Mutating a minibinder against a NUDIX hydrolase

Our target was a NUDIX hydrolase from a Methanomicrobiales archaeon.

Target sequence: MIPGEVPMIPAARSRPVEYEARNILASGGYHASRFSGLCSPVNVVGFNTRDLLLVQVRRARKPPGSITEINARFRTDLDSLRKIGGPRYCRKELWLYNLQEGWRSFEVFPGGVMELPEPRTGGRWP

Starting minibinder: EVLRLDVGDSVRVHRSPSRFRGLRELIIEARENAVLITIALRGRTARLPVFVDSGADVDIRIEDEDGDLVLRVRYEDPDGRPRSRSIAWDLDD

Computed backbone of the complex, before any changes:
Amino acid sequence: MIPGEVPMIPAARSRPVEYEARNILASGGYHASRFSGLCSPVNVVGFNTRDLLLVQVRRARKPPGSITEINARFRTDLDSLRKIGGPRYCRKELWLYNLQEGWRSFEVFPGGVMELPEPRTGGRWP
Amino acid sequence: EVLRLDVGDSVRVHRSPSRFRGLRELIIEARENAVLITIALRGRTARLPVFVDSGADVDIRIEDEDGDLVLRVRYEDPDGRPRSRSIAWDLDD
């Protein structure tokens, strides 16, 4: 990437699903906003009285498959999300949209991922 | 390996000498609406709630897949339909 130049990354490719992800969080009681940053690992931020969610949103053209495939296929993106510092109540999630399968969401932790039942609606675990 | 847990059960899974050599601690606790999984793998530790529908008994399958420690949490929802949640943690060697 040439320094000082705006990347030609097609951000519009994921932008409609980023708005949907924000709306899903808002319907779940989060104060949610798209995070607009160049090559940012975080696309949506959501918070309430308990949680701060840093959400990476990706669209997959092919169904992403098994949990091990997702952990490997998105490793670079996940590692970028993992590097963001924050308080312990900060949670990092990957939300994948695929046209055939819809949304799948994952909590992201060092070295791994855990599939969540549905995009978050406000629940948390101590 | 497959574990069946009723609500209130807690199981410490002992290390396997094969593909799980880096695993130092795996504790699985069944709660009313979650399974709490504590994993210590080499220099990394995580405590992960796996939310399940109310009161469900769970089966947990523990596997080594493609260099990952994989846990699959299976339970039935209130309608009797099978549900599954998966965890993959990269095995550090």

Every structure and binding effect here was predicted by computer rather than measured.

We began with A34K/D68V. The binder's A34 had no lasting contact, while its D68 lay against target T68 and hydrogen-bonded to N71. As for predicted binding, it was essentially unaffected, so the starting design remained the incumbent, our best so far. V68 only grazed target N71, but binder E65 gained a hydrogen bond to target T68, perhaps compensating.

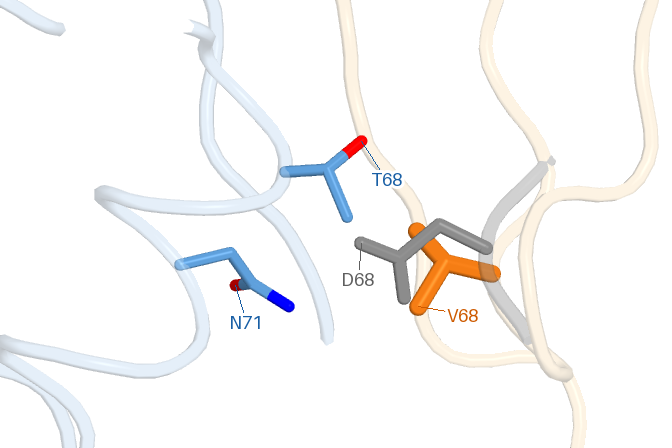
Binder mutation D68V beside target T68 and N71, with the old side chain gray, the new one orange and target residues blue. These views use one predicted model apiece and draw its polar contacts as dashes; the text counts only contacts that most of the models share.

Next came V50A, at a valine that just brushed target M114. With this mutation, predicted binding weakened. Alanine brushed the same methionine, so the contacts offered no explanation.

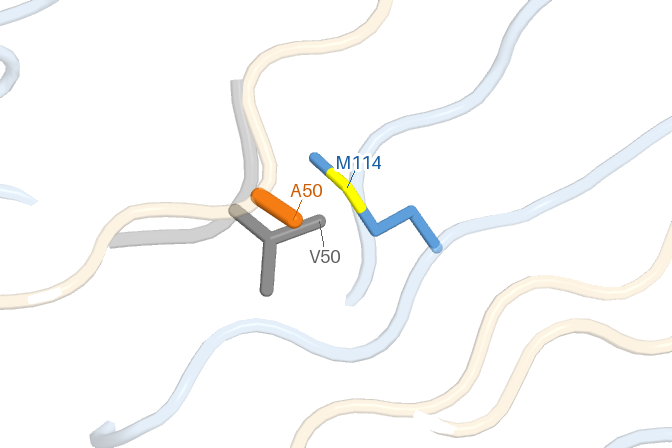
V50A beside target M114.

D68Q/I87A revisited the aspartate and shortened an isoleucine resting on target F109 and M114. The prediction placed it level with the incumbent. Q68 kept the aspartate's contacts and added a hydrogen bond to target T68's backbone, while A87 lost F109. A gain and a loss may have cancelled.

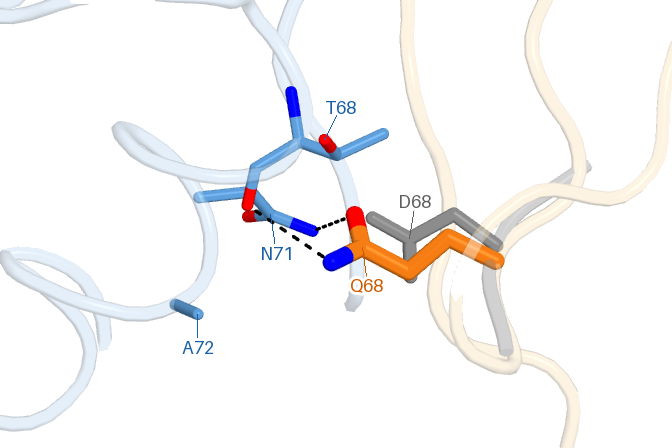
D68Q with target T68, N71 and A72.

L36F/P49R changed a leucine with no stable contact and a proline lying against target W125. Following these mutations, the binder was predicted to bind far more weakly, and it could not be placed reliably. Either a crowded fold or the loss of proline against the aromatic ring might have been responsible.

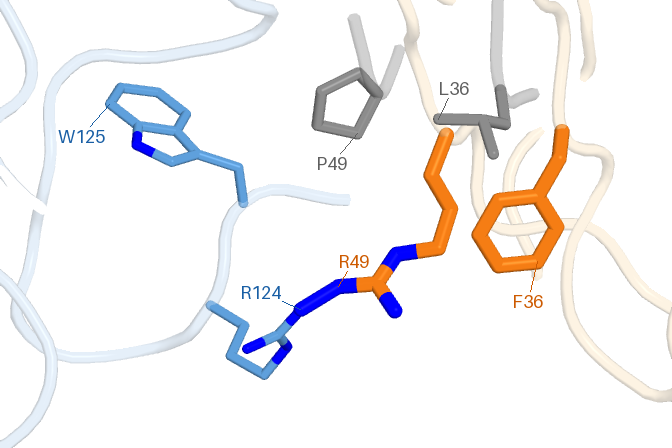
P49R and L36F with target R124 and W125.

A34L enlarged an alanine that had no regular partner on the target. This variant probably bound less strongly, according to the prediction. Its placement was uncertain, leaving no contacts to explain why.

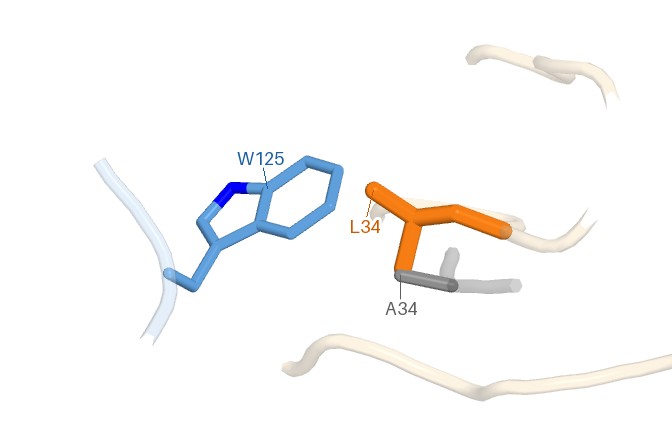
A34L, laid onto the earlier design's pose, with target W125.

S86N/I87A again trimmed the isoleucine, and replaced a serine that touched target I67 and hydrogen-bonded, backbone to backbone, with E115. The pair was expected to lower affinity sharply, and no dependable binding arrangement emerged. Since I87A had been tolerated alongside D68Q, suspicion fell on asparagine, which often suits strands poorly, though it was never tested alone.

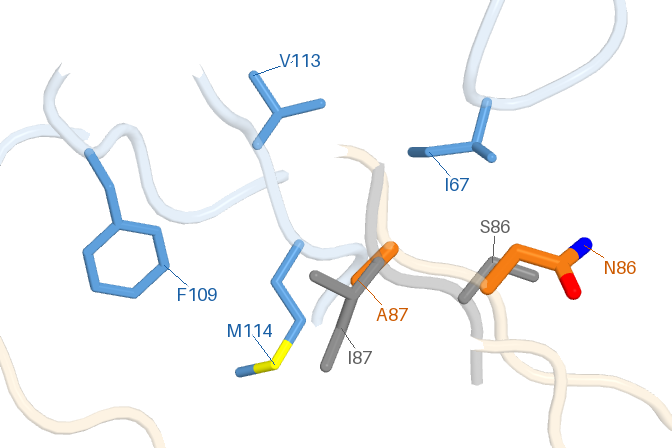
S86N and I87A among target I67, F109, V113 and M114.

D57E lengthened a binder loop residue that had no sustained contact with the target. Here predicted binding suffered badly, and the binder's position became uncertain. The contacts gave no reason, although the loop's shape might have depended on the shorter aspartate.

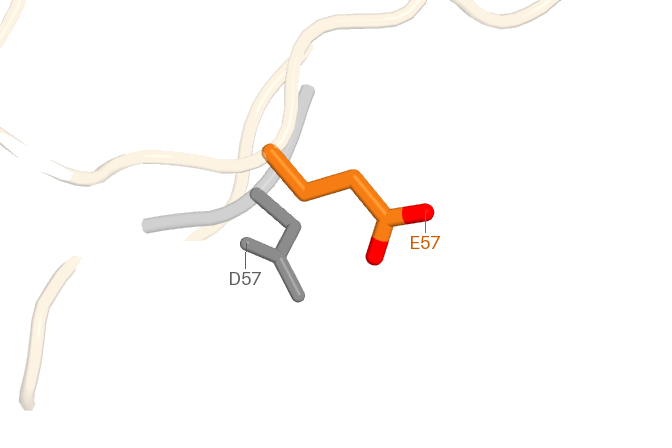
D57E, with no target residue close enough to draw.

A46I/D68Q changed an alanine that skimmed target F109 and the aspartate beside target T68 and N71. With these mutations, predicted binding improved, and this variant became the incumbent. I46 settled against F109, Q68 again added its bond to T68's backbone, and binder R44 met target P110. A larger hydrophobic group plausibly covered the aromatic ring better, while glutamine offered reach and a hydrogen-bond donor, but neither could be credited alone.

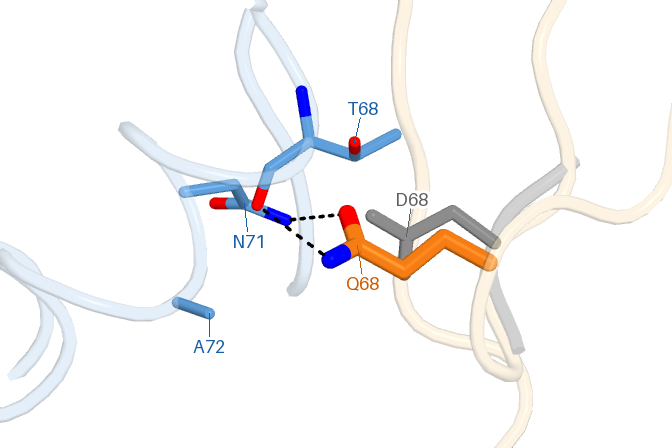
D68Q beside target T68, N71 and A72.

On that background, V50A/I87A shrank the valine grazing target M114 and the isoleucine resting on F109 and M114. The computation put it below the incumbent. A50 reached target W125, but A87 kept only M114, and binder W89 exchanged its contacts with target F109, P110 and G111 for G112. Uncovering F109 may have been the cost.

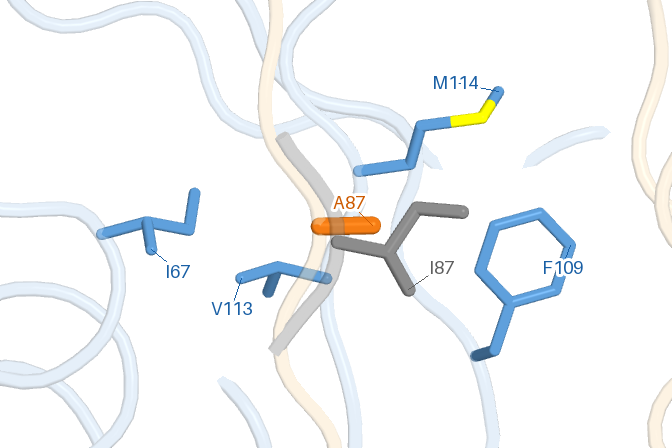
I87A among target I67, F109, V113 and M114.

In P49H/E65I, the original residues only lightly touched target M114 and T68, respectively. After these mutations, modelled binding was weaker. I65 leaned on T68, but H49 found no steady partner, and binder W89 lost its hold on target P110 and G111. Those losses perhaps outweighed the new packing.

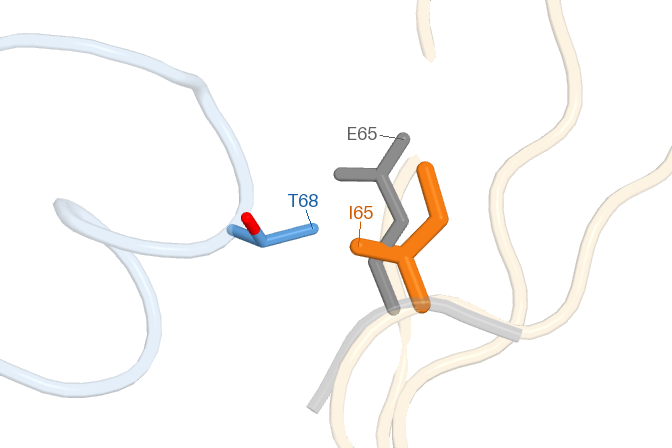
E65I beside target T68.

R44E/W89F replaced an arginine lying on target P110 and a tryptophan that touched target F109 and G111 and hydrogen-bonded to P110's backbone. By prediction, this variant probably bound more strongly, and it took over as incumbent. E44 still met P110, F89 sat against F109 and G112, and binder D90 gained a hydrogen bond to target N71. The smaller ring may have fitted this glycine-containing stretch better despite the lost bond, though the charge reversal could also have contributed.

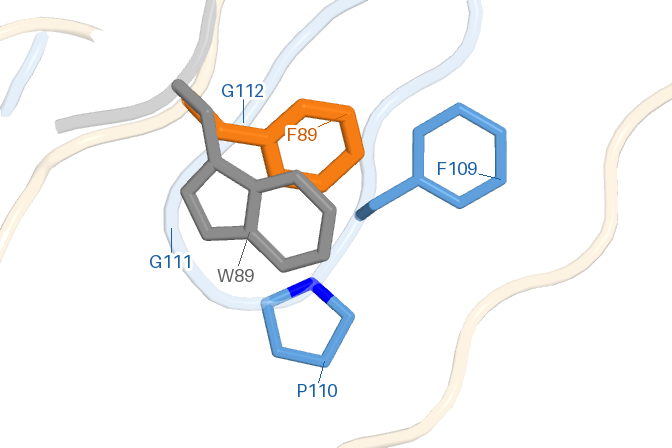
W89F with target F109, P110, G111 and G112.

L48I reshaped a leucine that by then rested only on target F109. This mutation was expected to raise affinity, and it was carried forward. I48 touched both F109 and M114, while binder F89 picked up target G111. Isoleucine branches nearer the backbone and favors strands, which likely helped it span this hydrophobic patch.

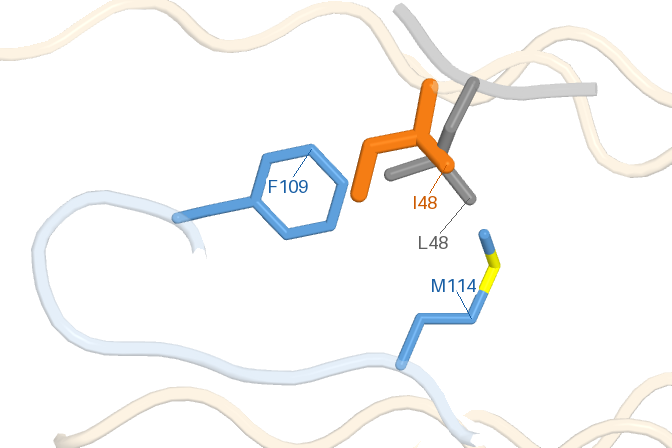
L48I with target F109 and M114.

D66E/S86T altered a loop aspartate with no persistent contact and the serine that met target I67 and E115. When it came to predicted binding, this variant suffered. T86 preserved the serine's contacts and E66 gained none, but binder D90 lost its bond to target N71. That loss might have mattered, though its cause was unclear.

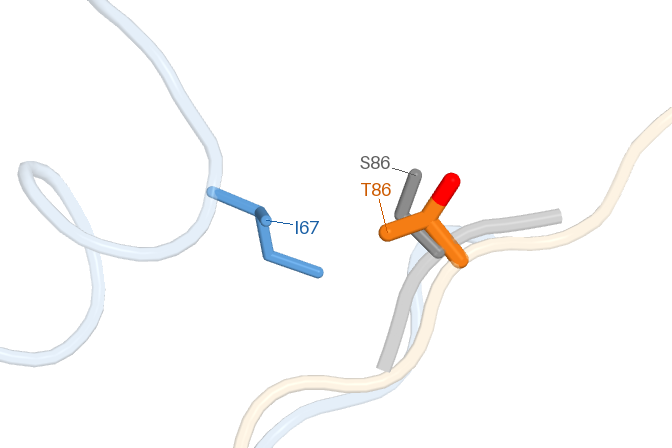
S86T beside target I67.

V50A then returned, with the valine still only brushing target M114. With it, predicted binding held about steady, and the incumbent stayed. Alanine made the same faint contact. The mutation had been costly in the starting design, so its effect apparently depended on the surrounding sequence.

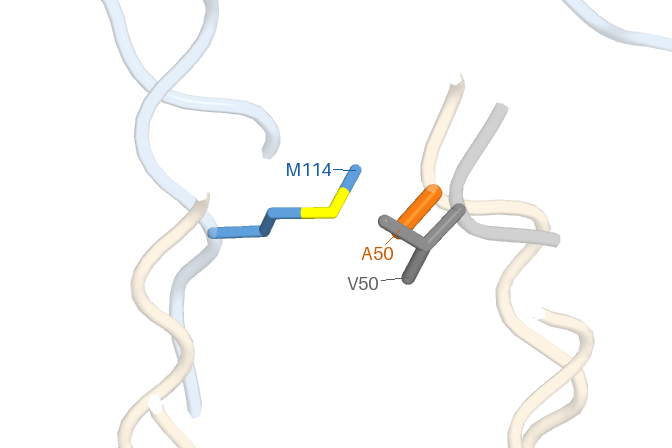
V50A with target M114.

N33D put a negative charge on a binder loop position lacking any steady target partner. The calculation placed it level with the incumbent, and it was not kept. D33 formed a salt bridge with target R124, but such pairs often barely repay the cost of displacing water, which may have applied here.

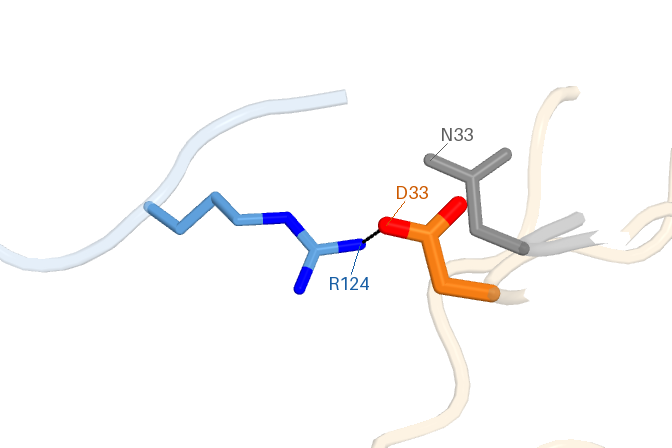
N33D beside target R124.

R85Y/A88G changed an arginine resting on target P117 and an alanine that touched target I67 and paired with V113's backbone. Following these mutations, the binder was predicted to bind more weakly. Y85 added target M114, and G88 kept the pairing and bonded to target N71, but it lost I67, and binder D90 lost its own bond to N71. Glycine's flexibility and missing methyl group may have outweighed the new contacts, although tyrosine could have shared the blame.

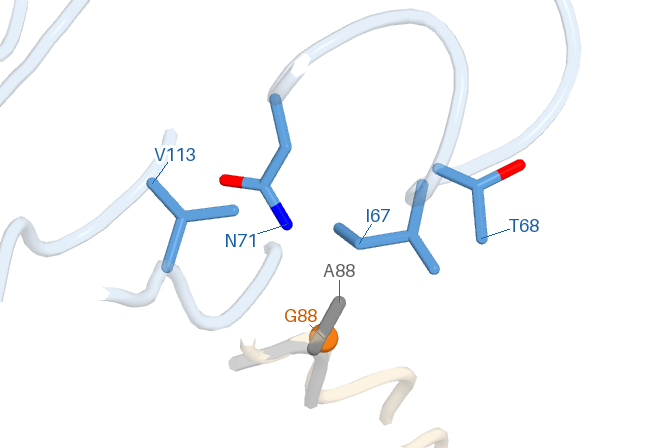
A88G among target I67, T68, N71 and V113.

The best design overall therefore carried R44E/A46I/L48I/D68Q/W89F. It was predicted to bind far better than the starting design, with a confidently modelled interface.

Final sequence: EVLRLDVGDSVRVHRSPSRFRGLRELIIEARENAVLITIALRGETIRIPVFVDSGADVDIRIEDEDGQLVLRVRYEDPDGRPRSRSIAFDLDD

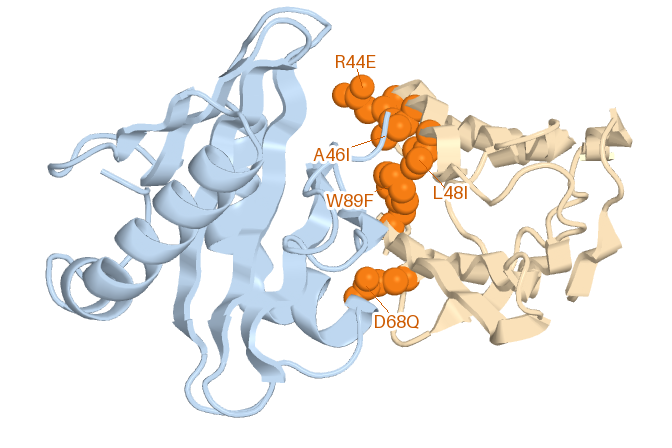
The whole final complex, with the target pale blue, the binder pale orange and side chains that differ from the start as orange spheres.

So what did this target want? The predictions favored a binder strand whose S86, A88 and D90 paired with the backbone of target E115, V113 and G111. Alongside it, they favored hydrophobic cover for target F109 and M114, supplied by binder I46, I48, I87 and the aromatic F89. Of the retained mutations, only L48I showed its benefit alone.

Around that patch, the favored binder kept small side chains at 86 and 88 against target I67, a glutamine at 68 bonding to target T68 and N71, and an acidic D90 engaging target R75 and N71. Binder E44, R85 and F51 rested on target P110, P117 and P126, respectively.

The predictions argued for caution in replacing binder S86, A88 or P49, although those mutations all came in pairs. They also disfavored A34L and D57E, at positions with no steady target contact, and gave no clear reward for an extra salt bridge from a loop. On the whole, they favored preserving the strand pairing and fitting side chains closely around it.